How does a small helical protein grip a surface made mostly of loops, where charged and polar side chains are interspersed with a few hydrophobic ones? That is the problem posed by this site on a pentapeptide repeat-containing protein from Nitrospinota.

Target sequence: MSSEKSRAENSKKALQKADFTGADLKEADLSSGVLIEACLKNADLTEADLSEADISSANFEGARLHRTLLYRSRGLNTNFSRAILTQANLVEANLVSANFGHANLSESDMEGVDLKNAQLKNANLIDTNMTGAYLSNADLSGADFTNSDLIAADLSDSDLTGANFENAYLNHADLSGANLQKARNLTPDQIETTFINRETLFPDTILIVWISDTEYEFGSR

Starting minibinder, 84 residues: SEPTVQKRLLDLFVAILAIYDNDNITDEDLAELEALEEAFEELVEEALTDESGVSAEEKEFIEGYAKVYEKAKAWFQKKRARQQ

Here is the predicted structure of the unmutated complex.
């Protein structure tokens, strides 16, 4: 039993600016904790409970968050760059402006997550549930959505340049103003139920021919 | 635990979308759809009042869902018009 784990759990409502760099916090109960501006770089939070915690501006760079519960956590401006969040629960978390650059989020549950203005450049989102996720204005360039569920997601004004959509479900997603240039494995069938506008940019493999302000067809090349 | 307003709205919306995407919609499906749309719209309206107890942060989520819902509903209405 880690002394750092015991200390974190016992003081979980007062961990503002705490330094847990490299700490062993596996299975720690930090639910409803206050970790504003805490440093958790390279910490091991495998199976920890951060449900409903305030982790705003905390630094989880390189942390292990495998199977970690982040359900309804508050994480404005939180840094998860290069973190491992495989199989994590991020359902209904508020992660506005969070940084997930190069993070591994594969197999995570992100239903209803708020990622408005977030940075997810080159993130691994393989096999994720992002049903109803709010991703407007996010940087998703190079992200891998293989087998992901983006049903009803708000992707408006996002940067999806070079993202991979192999077997992704985009039914009723909002792609208004999104940049899909160089997107990989994106098909007309995936686009048909989405919302696009004249500002939506498409890869060379998909040609949109506008019939009116609200109606379009897929063109031939 | 009790589902949040967000979860309740999303569950209703997913059920609505399943009907919208059905190529063989029956009269029973249309009746169910009407009830689901009414429930969704009423829950949105209720949640956005000052008396709801829903936080400002959660209201922002709800407004986002409402926007995507309206676009999906318009898409479905166009689909139905083309089939008639």
């Amino acid at each position: 039993m880690s002394s750092e784990k015991s200390r974190a759990e016992n003081s979980k409502k007062a961990l503002q600016k705490a330094d847990f760099t490299g700490a062993d916090l596996k299975e720690a109960d930090l639910s409803s904790g206050v970790l504003i501006e805490a440093c958790l770089k390279n910490a091991d939070l495998t199976e920890a409970d951060l449900s409903e915690a305030d982790i705003s501006s905390a630094n989880f760079e390189g942390a292990r968050l495998h199977r970690t519960l982040l359900y309804r956590s508050r994480g404005l401006n939180t840094n998860f760059s290069r973190a491992i969040l495989t199989q994590a629960n991020l359902v209904e978390a508020n992660l506005v402006s969070a940084n997930f650059g190069h993070a591994n989020l594969s197999e995570s549950d992100m239903e209803g997550v708020d990622l408005k203005n977030a940075q997810l450049k080159n993130a691994n989102l393989i096999d994720t549930n992002m049903t109803g996720a709010y991703l407007s204005n996010a940087d998703l360039s190079g992200a891998d959505f293989t087998n992901s569920d983006l049903i009803a997601a708000d992707l408006s004004d996002s940067d999806l340049t070079g993202a991979n959509f192999e077997n992704a479900y985009l039914n009723h997603a909002d792609l208004s103003g999104a940049n899909l240039q160089k997107a990989r494995n994106l098909t007309p069938d995936q686009i048909e139920t989405t919302f696009i506008n004249r500002e939506t940019l498409f890869p060379d493999t998909i040609l949109i021919v506008w019939i009116s302000d609200t109606e379009y067809e897929f063109g031939s090349r | 635990s009790e589902p949040t307003v967000q979860k309740r709205l999303l569950d209703l919306f997913v059920a609505i979308l399943a009907i919208y995407d059905n190529d063989n919609i029956t009269d029973e499906d249309l009746a169910e759809l009407e009830a689901l749309e009414e429930a969704f719209e009423e829950l949105v309206e209720e949640a956005l009042t000052d008396e709801s107890g829903v936080s400002a942060e959660e209201k922002e989520f709800i407004e986002g869902y409402a926007k995507v819902y309206e676009k999906a509903k318009a898409w479905f209405q166009k689909k139905r018009a083309r089939q008639q």

The binder meets the site mainly through helices 1 and 3. Every structure and binding outcome here is a prediction, with no experimental measurement behind it. Each design is made from, and compared with, the working design, meaning the best so far. Substitutions are always in the binder.

## T4N+K7Y

T4 touches target R72 and hydrogen-bonds to E92, while K7 forms a salt bridge with target E111. Is T4N+K7Y bad news for binding?

Yes, predicted binding suffers badly. The binder can no longer be placed reliably on the target. Losing lysine's charge beside a glutamate may matter, though either substitution could be responsible.

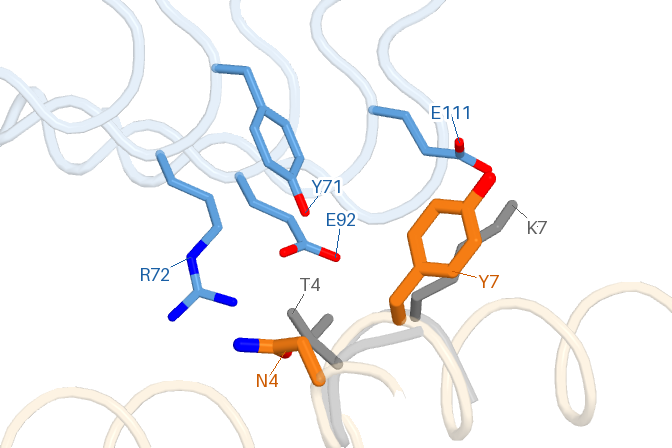
T4N+K7Y, with old side chains gray, new ones orange, and target Y71, R72, E92 and E111 blue. Only one of the repeated predictions is pictured each time, with dashes for its possible hydrogen bonds; the discussion ignores those that don't recur across predictions.

## E57W

E57, on helix 3, pairs with target R74. How does E57W fare against the working design?

It is predicted to fare about equally, and is not kept. Tryptophan rests against target N94 and D114, which may offset the lost salt bridge.

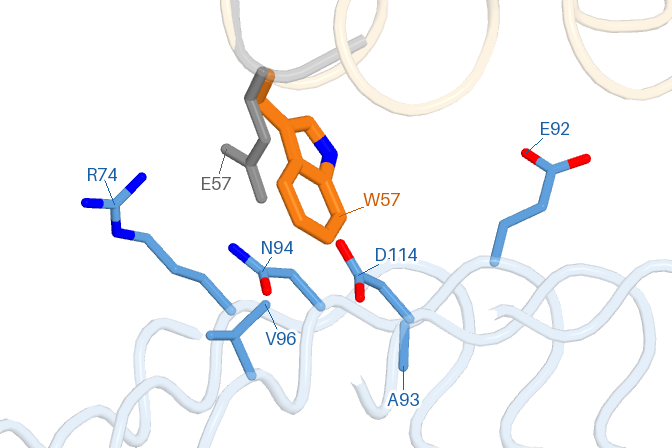
E57W with target R74, N94 and D114.

## E57H+A72S

E57 still pairs with target R74, and A72, farther along helix 3, touches target F195. If built, would E57H+A72S beat the working design?

Most likely, according to the prediction, and it becomes the working design. H57 hydrogen-bonds to target N94 and D114, and S72 to target H172. Both seem to suit their polar neighbours, but neither can be credited alone.

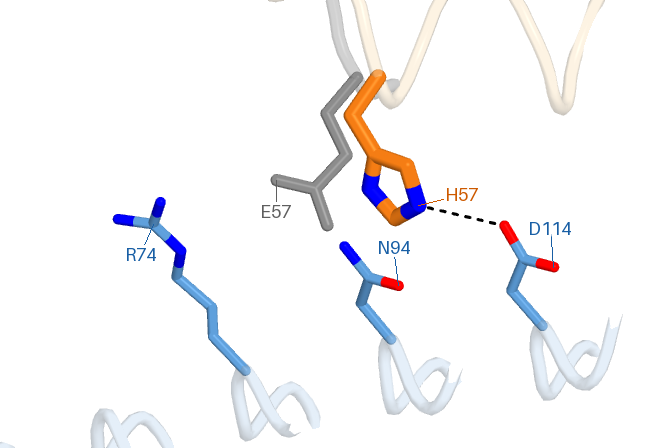
E57H with target R74, N94 and D114.

## L10P+L17F

On helix 1, L10 lies against target E111 and T131, and L17 against target H172. Does L10P+L17F hurt binding?

Yes, modelled binding falls sharply, and no trustworthy arrangement of the complex emerges. Proline probably disrupts the helix, although the bulkier phenylalanine may also crowd the interface.

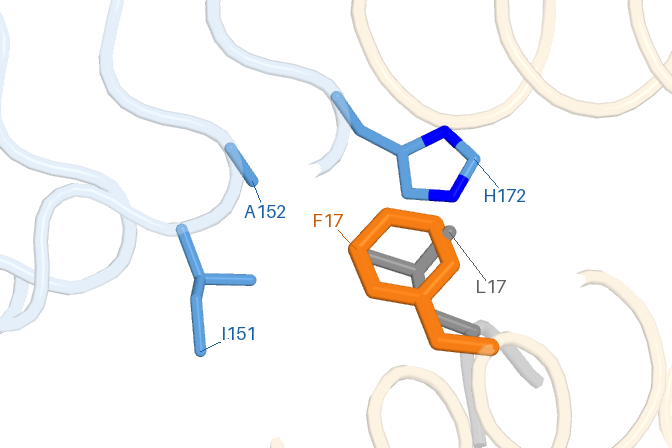
L17F with target I151, A152 and H172.

## T4R+E58D

T4, in a binder loop, hydrogen-bonds to target E92, and E58 forms a salt bridge with target R72. How does T4R+E58D compare?

It is predicted to fare worse. R4 pairs with target E92 but brings positive charge close to R72. The shorter D58 makes no lasting contact, and binder Q6 loses its packing against target E92. Repulsion and lost reach may together outweigh the new salt bridge.

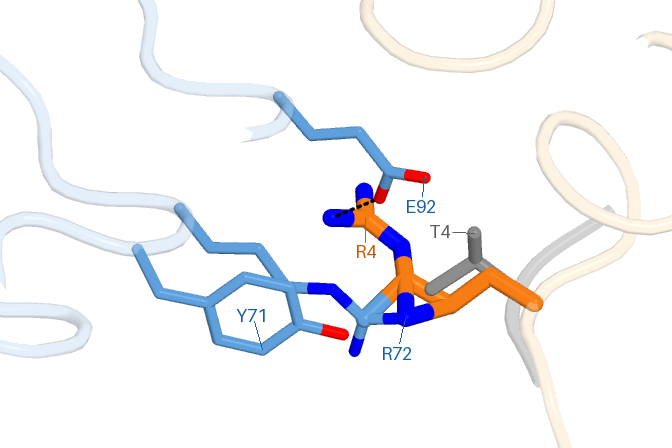
T4R with target Y71, R72 and E92.

## Y20K

Y20, on helix 1, only grazes target H172. Would Y20K bind better than the working design?

Probably not; it is computed to fall short. K20 finds no stable partner, and binder S72 loses its hold on target H172, although binder K78 gains a hydrogen bond to the backbone of target T214. The tyrosine may help organize the interface around that histidine.

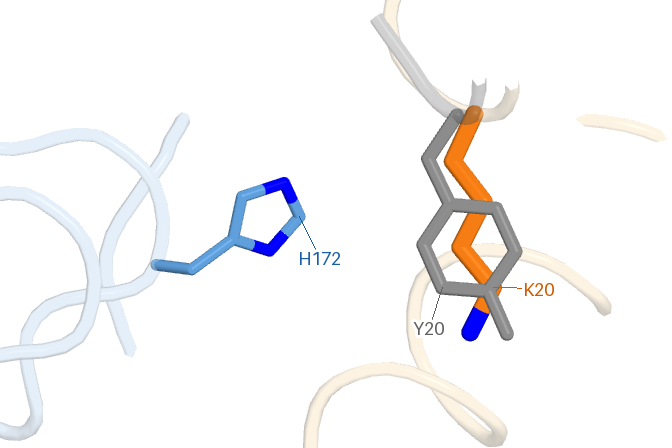
Y20K with target H172.

## H57Q+F61G

H57 hydrogen-bonds to target N94 and D114, and F61, a helical turn away, covers target V113, D114 and Y134. Is H57Q+F61G bad news?

No, the predicted news is neutral, and the working design stays. Q57 keeps the bond to target N94, and the G61 backbone bonds to target Y134. The phenyl ring thus appears dispensable, at least in this pairing.

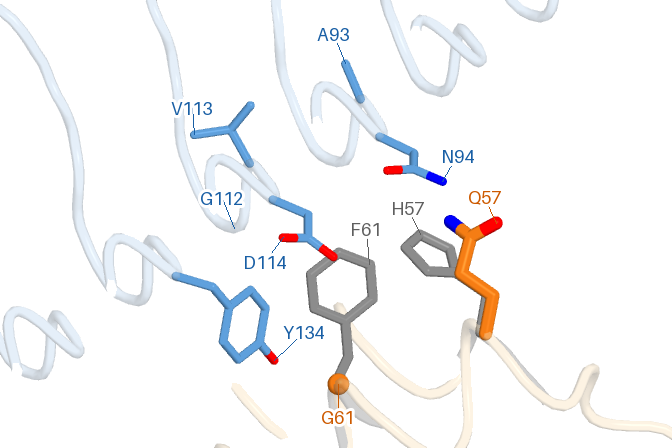
H57Q+F61G with target N94, V113, D114 and Y134.

## H57E+G64R

H57 engages target N94 and D114, whereas G64, also on helix 3, has no consistent partner. How does H57E+G64R fare?

It comes out about level in predicted binding and is not carried forward. E57 pairs with target R74 and hydrogen-bonds to N94, while R64 pairs with target D114 and leans on Y134. One polar network apparently replaces another of similar value.

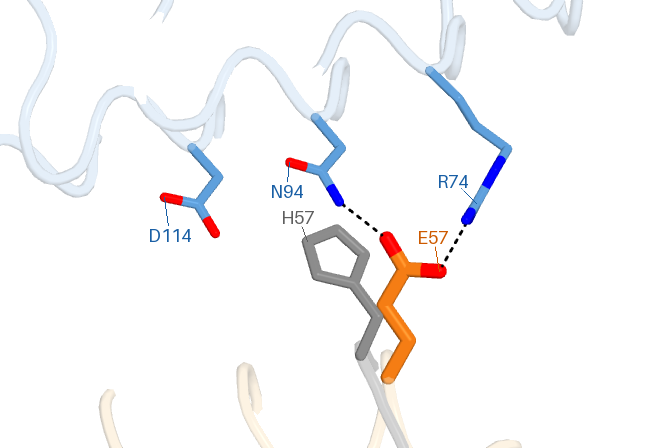
H57E with target R74, N94 and D114.

## V68I+K71P

On helix 3, V68 touches target A152, and K71 pairs with target D174 while resting on F195. Would V68I+K71P outdo the working design?

Probably not; weaker binding is expected. I68 reaches target A152 and D154, and P71 still touches target F195, but the salt bridge is gone. That loss and the strain of a proline within a helix are plausible causes; isoleucine's own effect is unknown.

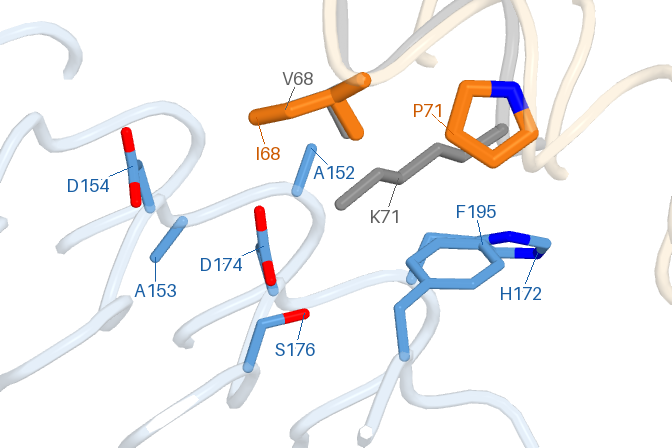
V68I+K71P with target A152, D154, D174 and F195.

## K7N+S72Y

K7 pairs with target E111, and S72 hydrogen-bonds to target H172. Does K7N+S72Y spell trouble for binding?

Yes, predicted binding is far worse, with the binder's placement too uncertain to assign contacts. Asparagine removes a charge and tyrosine may be too large for serine's niche, but their effects cannot be separated.

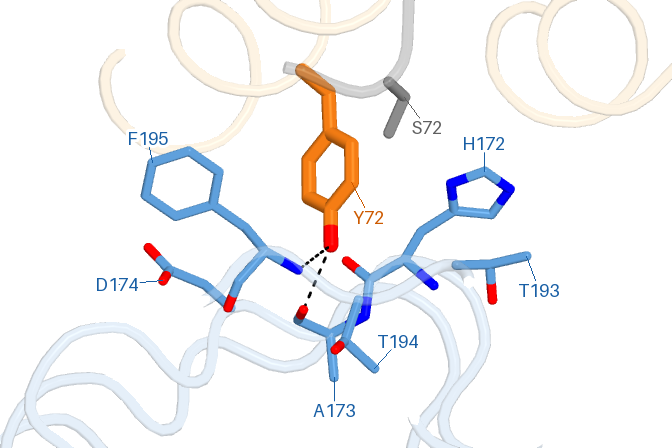
S72Y with target H172, D174 and F195.

## K67R

K67, on helix 3, makes no sustained contact with the target. How does K67R measure up?

It is predicted to do about equally well, so lysine stays. R67 hydrogen-bonds to target Y134, while binder E60 loses its salt bridge with target K116. The gain and loss may cancel.

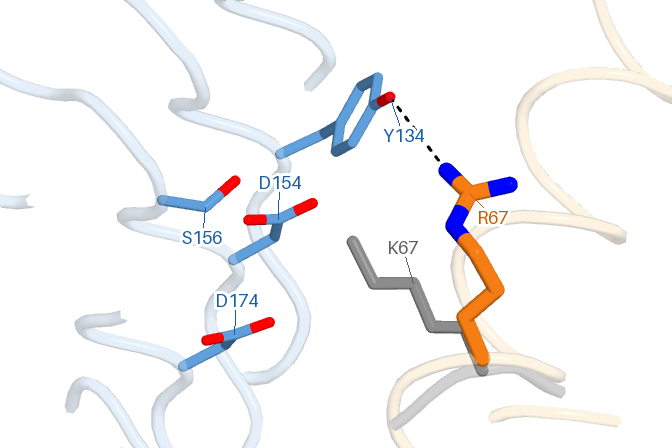
K67R with target Y134, D154, S156 and D174.

## F61M

F61 sits against target V113, D114 and Y134. If built, would F61M beat the working design?

Most likely, yes: predicted binding improves, and M61 is carried forward. It packs against target D114 and Y134, and its backbone hydrogen-bonds to that tyrosine. Binder L10 also gains contact with target G132. Flexible methionine may allow both the packing that phenylalanine offers and the backbone bond seen with glycine.

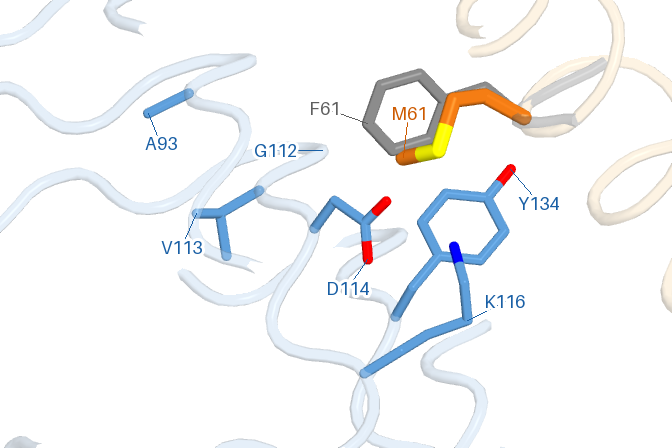
F61M with target V113, D114 and Y134.

## F13L+V68N

F13, on helix 1, rests on target A152, while V68 now only brushes target A152, H172 and F195. Is F13L+V68N bad news for binding?

No, good news: predicted binding rises, and both substitutions join the working design. N68 packs against target A152 and hydrogen-bonds to the backbone of H172. L13 hardly reaches target A152, and binder R82 loses a salt bridge with target E215. The new hydrogen bond may outweigh these losses, though neither substitution is tested alone.

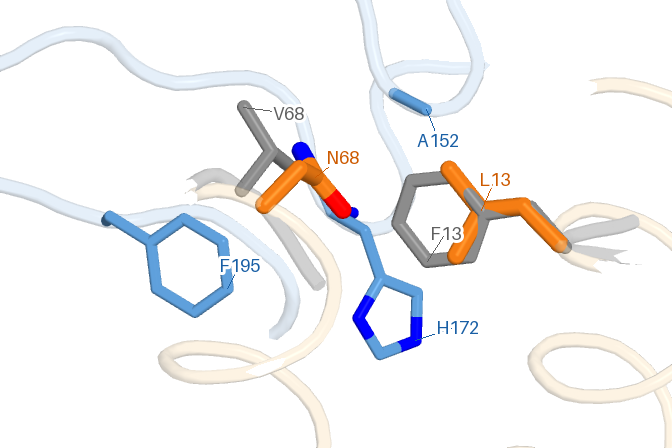
F13L+V68N with target A152, H172 and F195.

## K7R+L10N

K7 pairs with target E111, and L10 lies across target E111, T131 and G132. How does K7R+L10N fare?

It fares worse in the prediction. R7 makes a backbone hydrogen bond to target E92 but no salt bridge. N10 touches target E111 and bonds to the T131 backbone. Binder T4 and Y65 lose packing against target E92 and Y134, respectively, suggesting a looser fit overall.

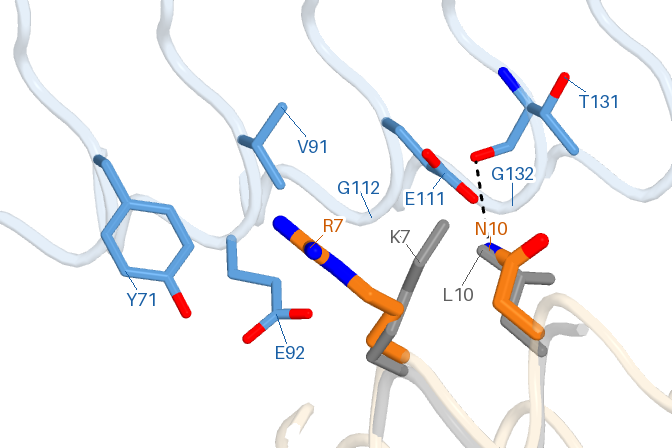
K7R+L10N with target E92, E111, T131 and G132.

## K7R+N68S

K7 pairs with target E111, and N68 contacts target A152 and the H172 backbone. Would K7R+N68S surpass the working design?

Probably not; it is predicted to fall short. R7 forms salt bridges with target E92 and E111, but S68 merely skims target A152 and H172, and binder T4 loses packing against target E92. Serine may be too short to replace asparagine, although arginine could share the blame.

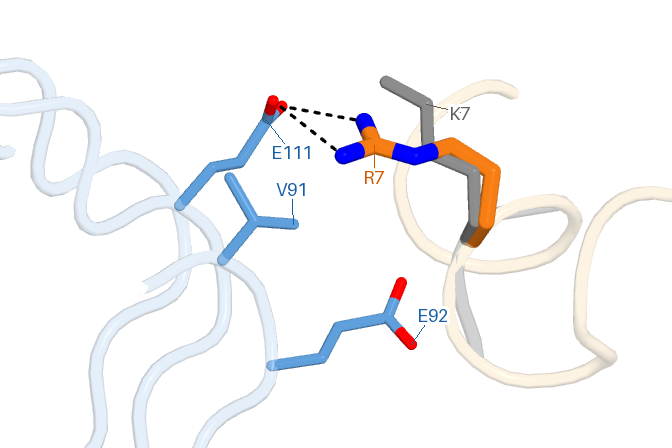
K7R with target V91, E92 and E111.

## The best design

The best design overall carries F13L+E57H+F61M+V68N+A72S and is predicted to bind far better than the start, with a confidently modelled interface.

Its sequence: SEPTVQKRLLDLLVAILAIYDNDNITDEDLAELEALEEAFEELVEEALTDESGVSAHEKEMIEGYAKNYEKSKAWFQKKRARQQ

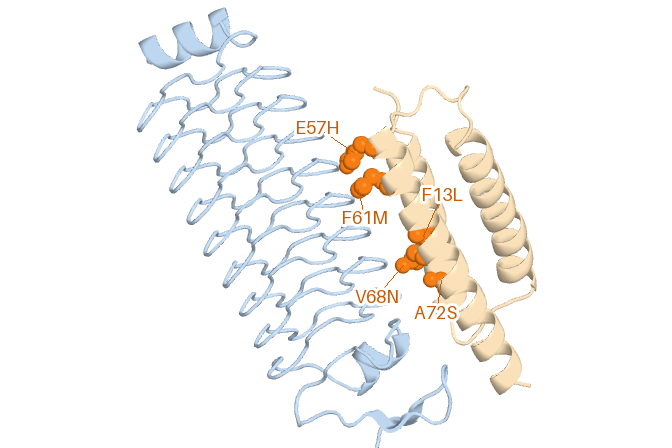
The whole final complex, with the target pale blue, the binder pale orange, and side chains that differ from the start as orange spheres.

## What does this target want from a binder?

Near the binder's N-terminus, the predictions favor T4 hydrogen-bonding to target E92, a positive K7 opposite target E111, and a hydrophobic L10 over target T131 and G132, though these positions are only changed alongside others. Binder L17, Y20, D21, S72 and W75 surround target H172 with packing and hydrogen bonds.

Along helix 3, they favor flexible methionine at 61 and aromatic Y65 beside target Y134, an amide at 68 that reaches the target backbone, a positive K71 opposite target D174, and a small hydroxyl-bearing side chain at 72. Histidine suits position 57, which appears to tolerate several chemistries.

The predictions disfavor lysine at 20 and, on the evidence of paired substitutions, prolines within the contact helices, replacing K7, bulk at 72, and positive charge beside target R72. An added salt bridge or hydrogen bond is no guarantee of better predicted binding when other contacts are lost.